Fitting a nanobody to a helical patch and a strand edge

The site on this DUF3303 domain-containing protein from Bacteroidota posed a mixed chemical problem. Its helical part set leucine and tryptophan among charged side chains, while a neighboring loop and strand offered more charges and exposed backbone. A binder had to cover the nonpolar surface without stranding polar groups that water would otherwise satisfy. All structures and binding outcomes described here came from computation rather than measurement.

Target sequence: MKLTDSCAGFSKLRIQWIYYRFKLRLKTVVMARYLVEVSHSADKIECLRSIQIFLSTGSHFLTNADWGCLDGEHKAWFIMEVDSKDEALRIVPSFYWKDTKITLLNKFKLKEVEELLRQHRV

Starting nanobody sequence: QVQLVESGGGLVQAGGSLRLSCTASGYSISDNALAWYRQAPGKERELVAAISSGGLTDYADSVKGRFTISRDNTKNTVSLQMDSLKPEDTAVYYCNAWKGYTPRTPEDDFWGQGTQVTVSS

Folding the sequences together gives this model.
């Protein structure tokens, strides 16, 4: 569980169980939010080539991606609402696939989290 | 210890067909993206075709319409059907696998040793 390392203070089992319950709810959603992160070379010329490729694709998402290069974070990001990781990946040129991370994003409401915690304290 | 083993290369006349196969041993590829790369003498290695863990495919423009990538997770294989072969397709072809939807790391970027494809005119 990649988030177990991020949620210090919770047991791995409790964190996995919480995410399992939220995954069941997300199963009924046709569309989901995905963060797409594309890493690129720190080399100045290769960085400029990656930006050029994104800007020339005609894709709204790639041409409006956010870049971290000037802050030393050699990545591009955009968010898509689509029905699978492959639909998000389809936008990315395939030679970048090895450098692409796609994360399903969730929002939590306090009452939902409190209810799930209460159910499993019992 | 993951090993990717390519097969199916050889000599073929222009216009002919070949089917490359790559089998992973000691490791299930079901969560991996898979790709075929090629390298001709004096040229840089280039991406030929890729397939995501969910089955999304894409191709280099030079092979689109002639090559088809496919995967069989139960046999732990990825294949490249190469039709209408041209002398320009002559290269060593490499199988590649990495964890899908995740940037590669050295530990998760697996390569085969390559298989030679030679297309005579």
């Amino acid at each position: 569980m990649k988030l177990t390392d991020s949620c210090a203070g919770f047991s791995k089992l409790r964190i996995q169980w919480i995410y399992y319950r939220f995954k069941l709810r997300l199963k009924t959603v046709v569309m989901a939010r995905y963060l797409v992160e594309v890493s690129h070379s720190a080399d100045k010329i290769e960085c400029l080539r990656s930006i050029q490729i994104f800007l020339s694709t005609g894709s709204h998402f790639l041409t409006n991606a956010d870049w971290g290069c000037l802050d030393g974070e050699h990545k591009a990001w955009f968010i898509m609402e689509v029905d699978s990781k492959d639909e998000a990946l389809r936008i990315v040129p395939s030679f970048y696939w090895k450098d692409t991370k796609i994360t399903l994003l969730n929002k939590f409401k306090l009452k939902e989290v409190e209810e799930l915690l209460r159910q499993h304290r019992v | 210890q993951v090993q990717l083993v390519e097969s199916g290369g050889g000599l073929v006349q222009a216009g002919g067909s070949l089917r490359l196969s790559c089998t992973a041993s000691g490791y299930s590829i079901s969560d991996n993206a898979l790709a075929w790369y090629r390298q001709a003498p004096g040229k840089e290695r280039e991406l030929v075709a890729a397939i995501s863990s969910g089955g999304l495919t894409d191709y280099a423009d030079s092979v689109k319409g002639r090559f088809t990538i496919s995967r069989d997770n139960t046999k732990n294989t990825v294949s490249l059907q190469m039709d209408s072969l041209k002398p320009e397709d002559t290269a060593v072809y490499y199988c590649n696998a990495w964890k899908g939807y995740t940037p590669r790391t050295p530990e998760d970027d697996f390569w085969g040793q390559g298989t030679q494809v030679t297309v005579s005119s």

Residues are numbered sequentially along each chain, without an antibody numbering scheme. Mutations always refer to the binder, and target residues are marked as such. The parent at each step was the best design so far.

In the starting model, the binder's CDR2 and framework L47 faced the target's helical surface around D86, S94 and W97. CDR3 ran alongside target residues K98 to I102, making backbone hydrogen bonds and salt bridges.

Step 1, L56G/P103S, was predicted to destabilize the complex severely. In the parent, L56 lay against target D86, L89, R90 and W97, and P103 rested on target K101. The variant could not be placed reliably, so its contacts were unknown. Glycine has no side chain to cover that patch, a plausible cost, although the serine may have contributed.

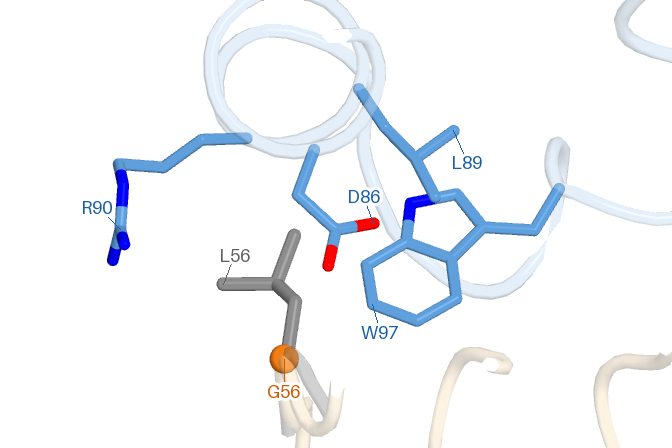
L56G overlaid on the parent's pose near target D86, L89, R90 and W97, with the old side chain gray, the new one orange and target residues blue. Each close-up shows one of several predicted models, with close polar atoms joined by dashes; the text follows the consensus of the predictions, so the two can differ.

W98Y/Y101R, in step 2, was expected to reduce affinity greatly. W98 had contacted target W97 and K98. Y101 had touched target K85 and I102, hydrogen-bonded to target D86 and paired its backbone with that of target I102. No dependable pose emerged. A smaller ring at 98 may have covered less surface, and arginine at 101 would have brought positive charge near target K85.

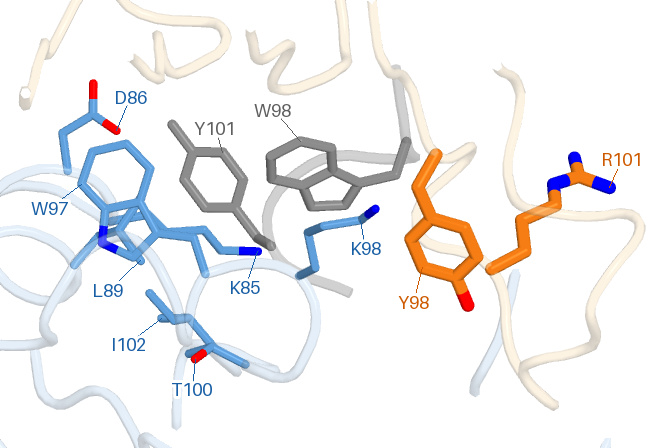
W98Y/Y101R overlaid on the parent's pose, with target K85, D86, W97, K98 and I102.

Step 3 combined Y101S/T102H/D109E and brought a large predicted destabilization. Besides the tyrosine's contacts, the parent had a backbone hydrogen bond from T102 to target T100 and a salt bridge from D109 to target K98. The variant's placement was uncertain. Histidine could in principle keep the backbone bond, and glutamate the charge, so losing the aromatic ring was the likeliest explanation, though it was not tested alone.

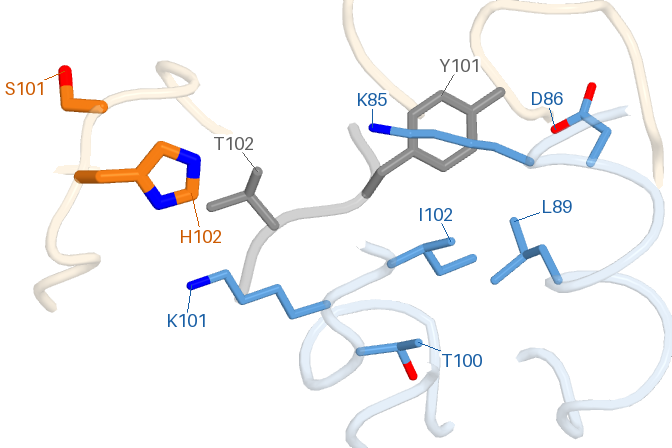
Y101S/T102H overlaid on the parent's pose, with target K85, D86, T100, K101 and I102.

In step 4, L56M/T57I/D109S was expected to reduce affinity sharply, and its binding mode was unresolved. Methionine kept position 56 nonpolar but exchanged a compact branch for a flexible chain, while T57 had only grazed target W97. Serine at 109 removed the charge that had paired with target K98. Poorer packing or the missing salt bridge could each have been responsible.

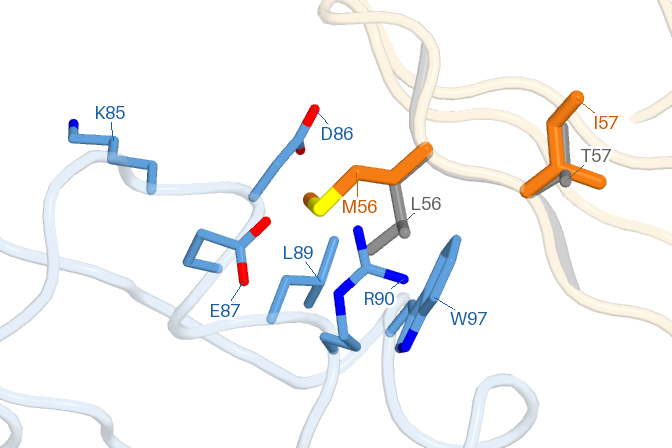
L56M/T57I overlaid on the parent's pose, with target D86, L89, R90 and W97.

A large destabilization was predicted for step 5, S52R/L56K/R104Y, which yielded no trustworthy pose. S52 had hydrogen-bonded to target D86. R104 had formed a salt bridge with target D99 and a backbone bond with target K98, lying against that lysine despite their like charges. Tyrosine could not keep the salt bridge, and the new CDR2 cations may have been crowded or repelled near target R90.

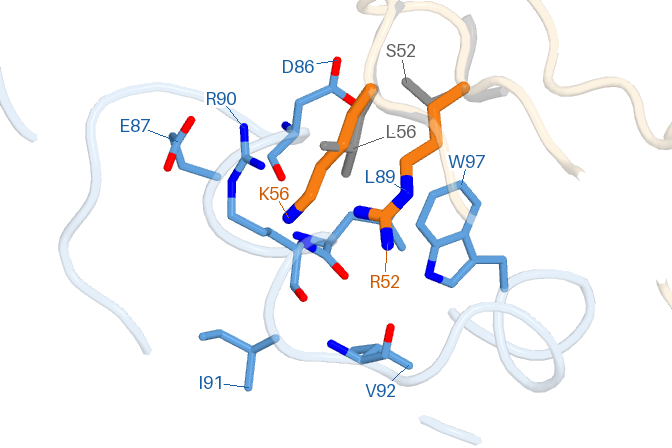
S52R/L56K overlaid on the parent's pose, with target D86, L89, R90 and W97.

Step 6, L56T/Y101F, was expected to reduce affinity substantially. Phenylalanine kept the ring but lacked the hydroxyl that presumably bonded to target D86. Threonine offered less nonpolar surface to target L89 and W97. With both changed and no reliable structure, the value of the hydroxyl itself remained open.

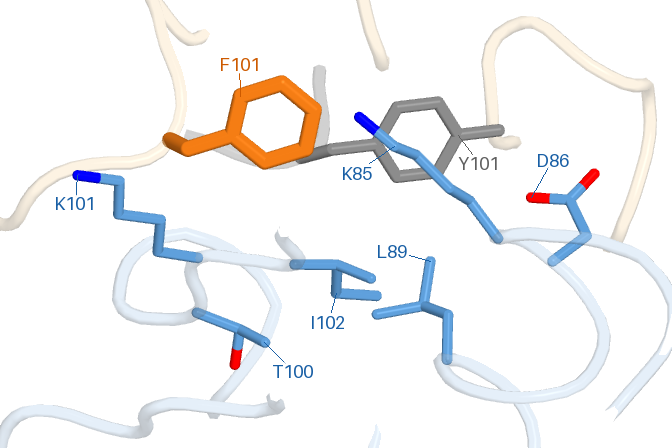
Y101F overlaid on the parent's pose, with target K85, D86, L89 and I102.

Step 7, N32Y/T102Q/P106G, was predicted to stabilize the complex. Q102 kept the backbone hydrogen bond to target T100, an interaction that needs no particular side chain. Positions 32 and 106 had no persistent target contact before or after. The mutated residues' contacts therefore did not explain the gain, though altered loop conformation might have. This variant became the parent.

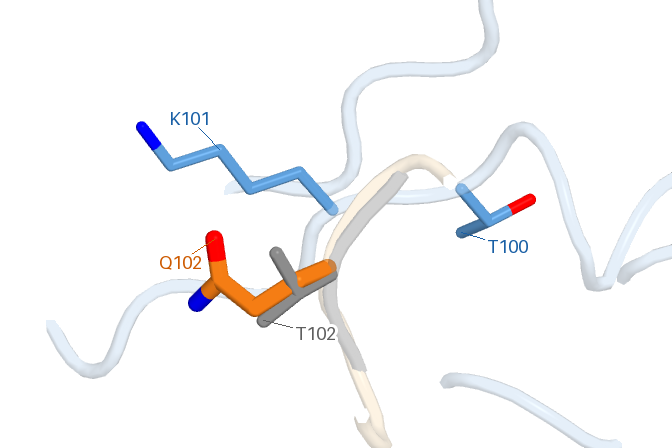
T102Q beside target T100 and K101.

For step 8, A50L/G55Y/L56F, the expected reduction in affinity was large. A50 had sat against target W97, and G55 had brushed target D86. In this parent, L56 also made a backbone hydrogen bond to target D86. Every replacement was bulkier, and the variant found no convincing placement, suggesting that CDR2 had little spare room against the helical surface.

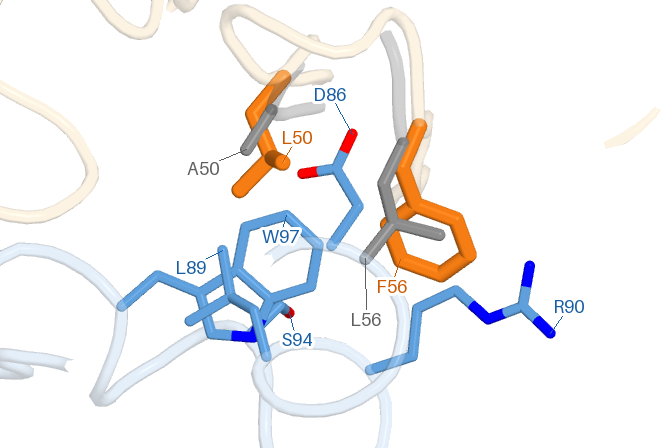
A50L/L56F with target D86, L89, R90, S94 and W97.

L56P/Y101G, in step 9, was predicted to destabilize the complex strongly, leaving the pose in doubt. Proline restricts the backbone and lacks an amide hydrogen, so it may have disturbed CDR2 beside target D86. Glycine removed a ring that in this parent contacted target K85, D86, L89 and I102. Either change could have accounted for the result.

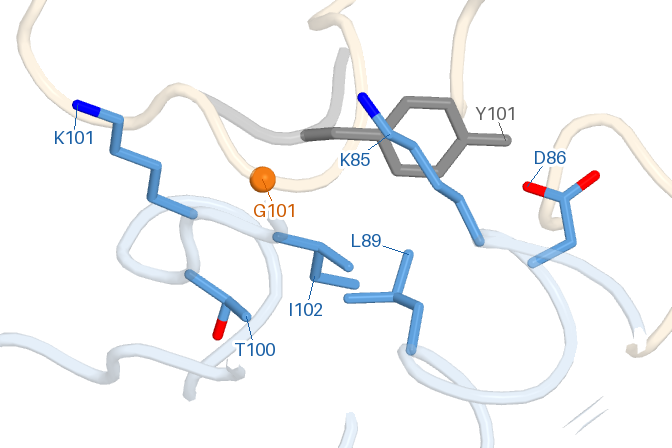
Y101G with target K85, D86, L89 and I102.

Step 10 introduced I51G/G54P and was expected to reduce affinity steeply. I51 had made only glancing contact with target W97, as had G54 with target D86, so those contacts hardly explained the loss or the uncertain pose. Position 51 usually faces into the nanobody's core, and glycine often permits turns that proline cannot make. Distortion of CDR2 was a reasonable inference.

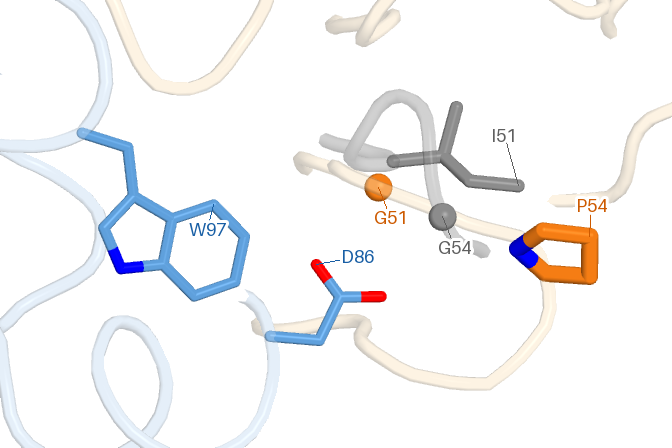
I51G/G54P with target D86 and W97.

In step 11, L34F/T105S was expected to enhance affinity. Neither position held a lasting target contact, before or after mutation. Phenylalanine may have changed the packing beneath the loops, or serine may have eased CDR3 into position, but the contacts supplied no explanation. Both mutations were carried into the new parent.

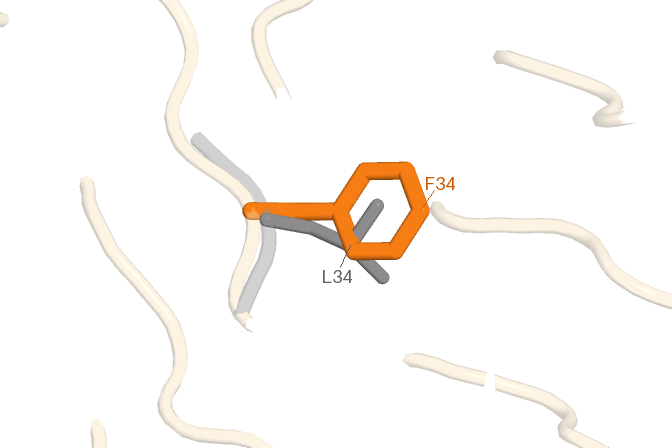
L34F, with no target residue close enough to be drawn.

Step 12, L56I/Q102W, produced a large predicted destabilization. I56 still touched target D86, L89, R90 and W97. W102 leaned on target K101, but the backbone bond from position 102 to target T100 disappeared. R104 also moved away from target K98, losing its backbone bond there and its salt bridge to target D99. This suggested that tryptophan had displaced CDR3, although isoleucine's different branching could also have mattered.

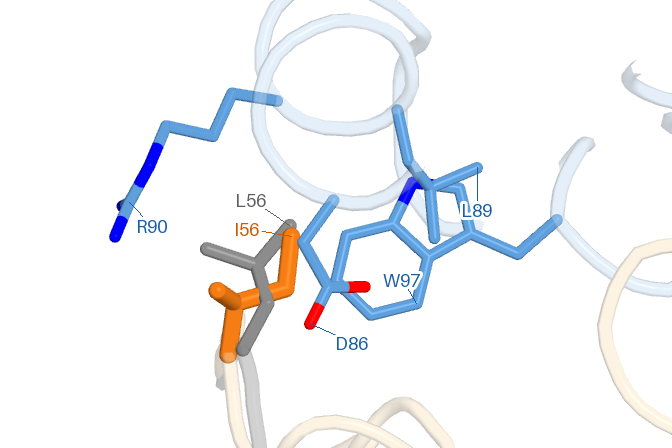
L56I with target D86, L89, R90 and W97.

With L56E/Y101S in step 13, affinity was expected to be greatly reduced, and no pose could be trusted. Glutamate might have paired with target R90, but it also brought negative charge toward target D86 and the nonpolar L89 and W97. Serine was probably too short to replace the tyrosine's packing or its hydrogen bond to target D86.

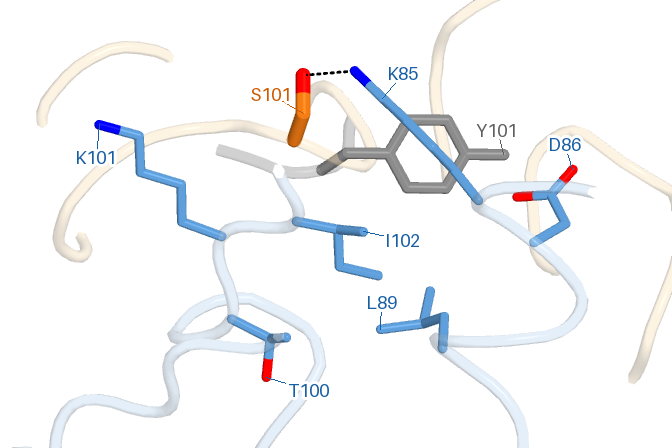
Y101S with target K85, D86, L89 and I102.

Step 14, S30R/G100N/P103G, left predicted affinity essentially unchanged. R30 stayed clear of the target, and N100 just reached target L89. Position 103 exchanged proline's contact with target K101 for a backbone hydrogen bond to target T100. R104 gained packing against target D99, while Y101 lost packing against target D86. Gains and losses may have balanced, and the parent was kept.

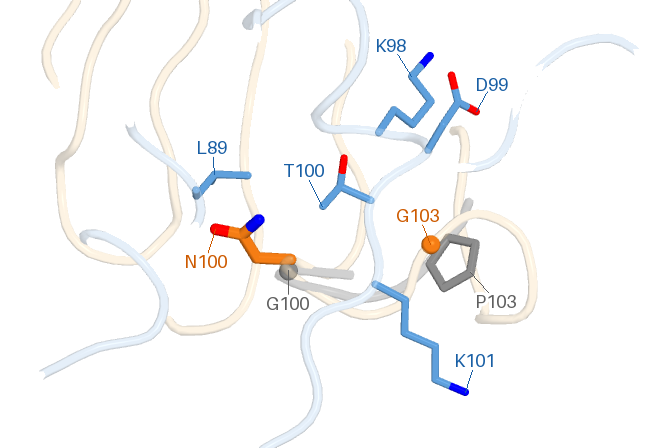
G100N/P103G with target L89, T100 and K101.

N96D/Y101W/P103L, in step 15, was predicted to destabilize the complex markedly. N96 had hydrogen-bonded to target K98, which aspartate might have complemented, though at the price of another negative charge near the binder's D109. Tryptophan enlarged the ring at 101 and removed its hydroxyl, and leucine replaced the proline against target K101. Without a credible pose, these effects could not be separated.

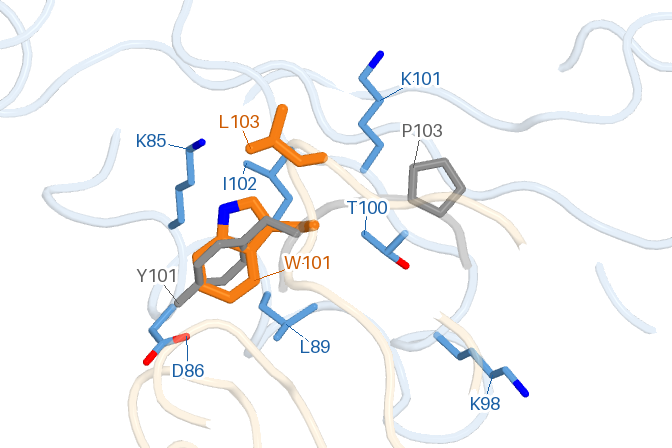
Y101W/P103L with target K85, D86, L89, K101 and I102.

Step 16, G100N/P103G, was predicted to leave the complex about as stable as the parent's, which was retained. Again N100 skimmed target L89 and G103 bonded to the backbone of target T100, while D109 gained packing against target K98. Comparison with step 14 indicated that S30R had mattered little, and both steps showed that a new hydrogen bond need not bring a net gain.

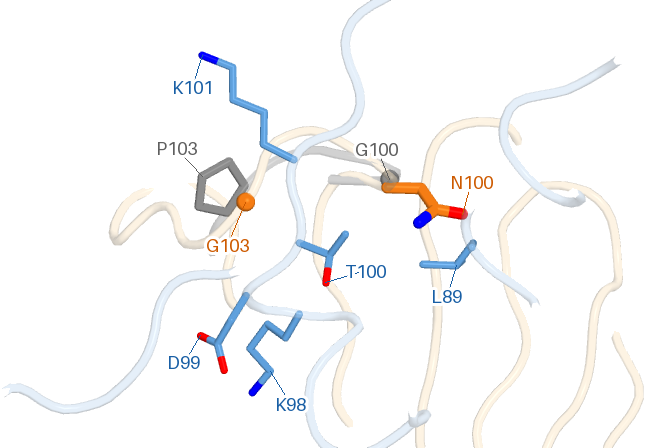
G100N/P103G with target L89, K98, T100 and K101.

A pronounced reduction in affinity was expected from step 17, G55T/L56I/R104K, whose placement remained unclear. Adjacent beta-branched residues may have strained the CDR2 turn beside target D86. Lysine preserved the charge at 104, but not the reach or hydrogen-bonding geometry that arginine had offered target D99. Both variants containing L56I fared poorly, yet neither isolated it.

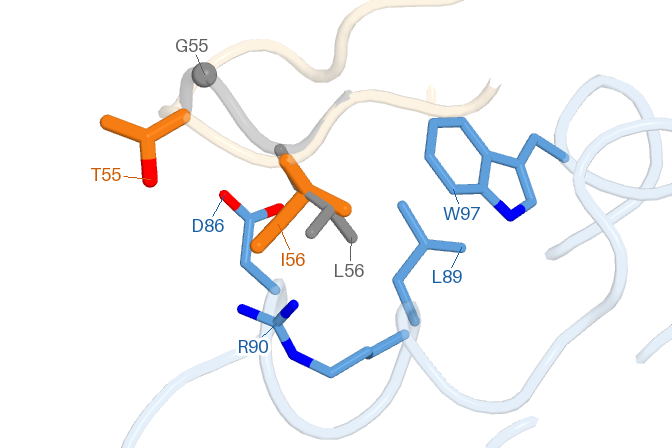
G55T/L56I overlaid on the parent's pose, with target D86, L89, R90 and W97.

Step 18, P103G/E107G, was predicted to stabilize the complex and became the parent. G103 traded contact with target K101 for the backbone bond to target T100, and position 107 remained off the interface. R104 kept its salt bridge to target D99 but left target K98 for target S39, giving up a backbone bond while escaping a like charge. S105 now touched target K101, and D109 lay against target K98. A more flexible loop may have allowed this rearrangement. Since P103G had brought no gain alongside G100N, it could not take the credit alone.

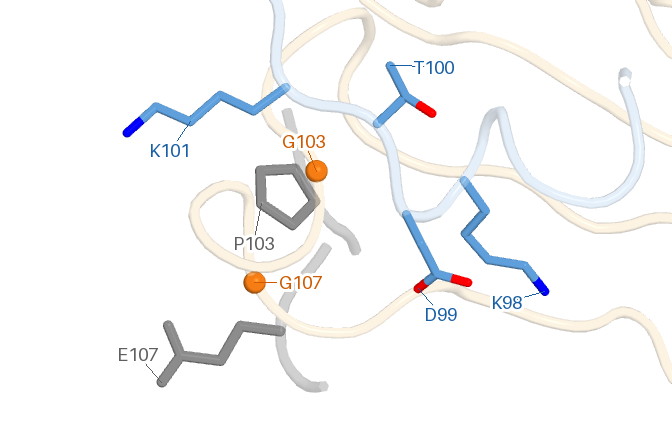
P103G/E107G with target K98, D99, T100 and K101.

The best design carried N32Y/L34F/T102Q/P103G/T105S/P106G/E107G. It had a confidently modelled interface and was expected to bind far more strongly than the starting nanobody.

Final nanobody sequence: QVQLVESGGGLVQAGGSLRLSCTASGYSISDYAFAWYRQAPGKERELVAAISSGGLTDYADSVKGRFTISRDNTKNTVSLQMDSLKPEDTAVYYCNAWKGYQGRSGGDDFWGQGTQVTVSS

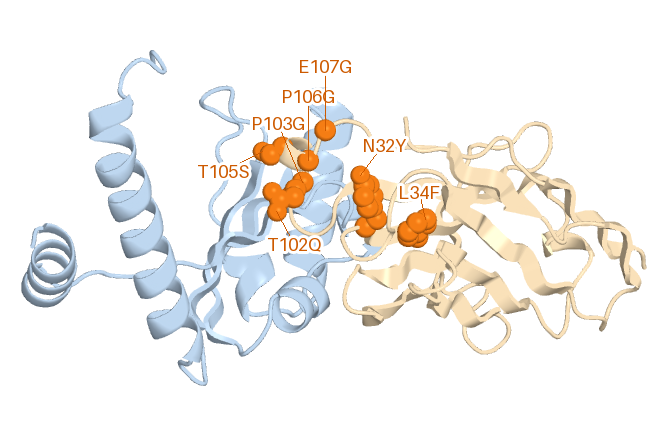
The whole final complex, with the target pale blue, the binder pale orange and side chains that differ from the start as orange spheres.

Against the helical surface, the predictions favored a compact nonpolar L56 over target L89, R90 and W97, a small A50 beside target W97, and Y101 spanning target K85, D86 and I102. Every variant that changed L56 or Y101 fared much worse, although each carried other mutations too. Short polar side chains supplied hydrogen bonds, S52 to target D86 and D58 to target S94, while L47 and W98 added packing.

Along the loop and strand, the predictions favored backbone bonds from Y101 and G103 to target I102 and T100, polar N96 and acidic D109 for target K98, and basic R104 for target D99. They argued against crowding CDR2 or constraining it with proline, placing charge at 56, removing the salt-bridge partners and, tentatively, putting a bulky ring at 102. The favored combinations kept the main contact side chains and changed their surroundings, in CDR1 and in the largely smaller, more flexible residues of CDR3.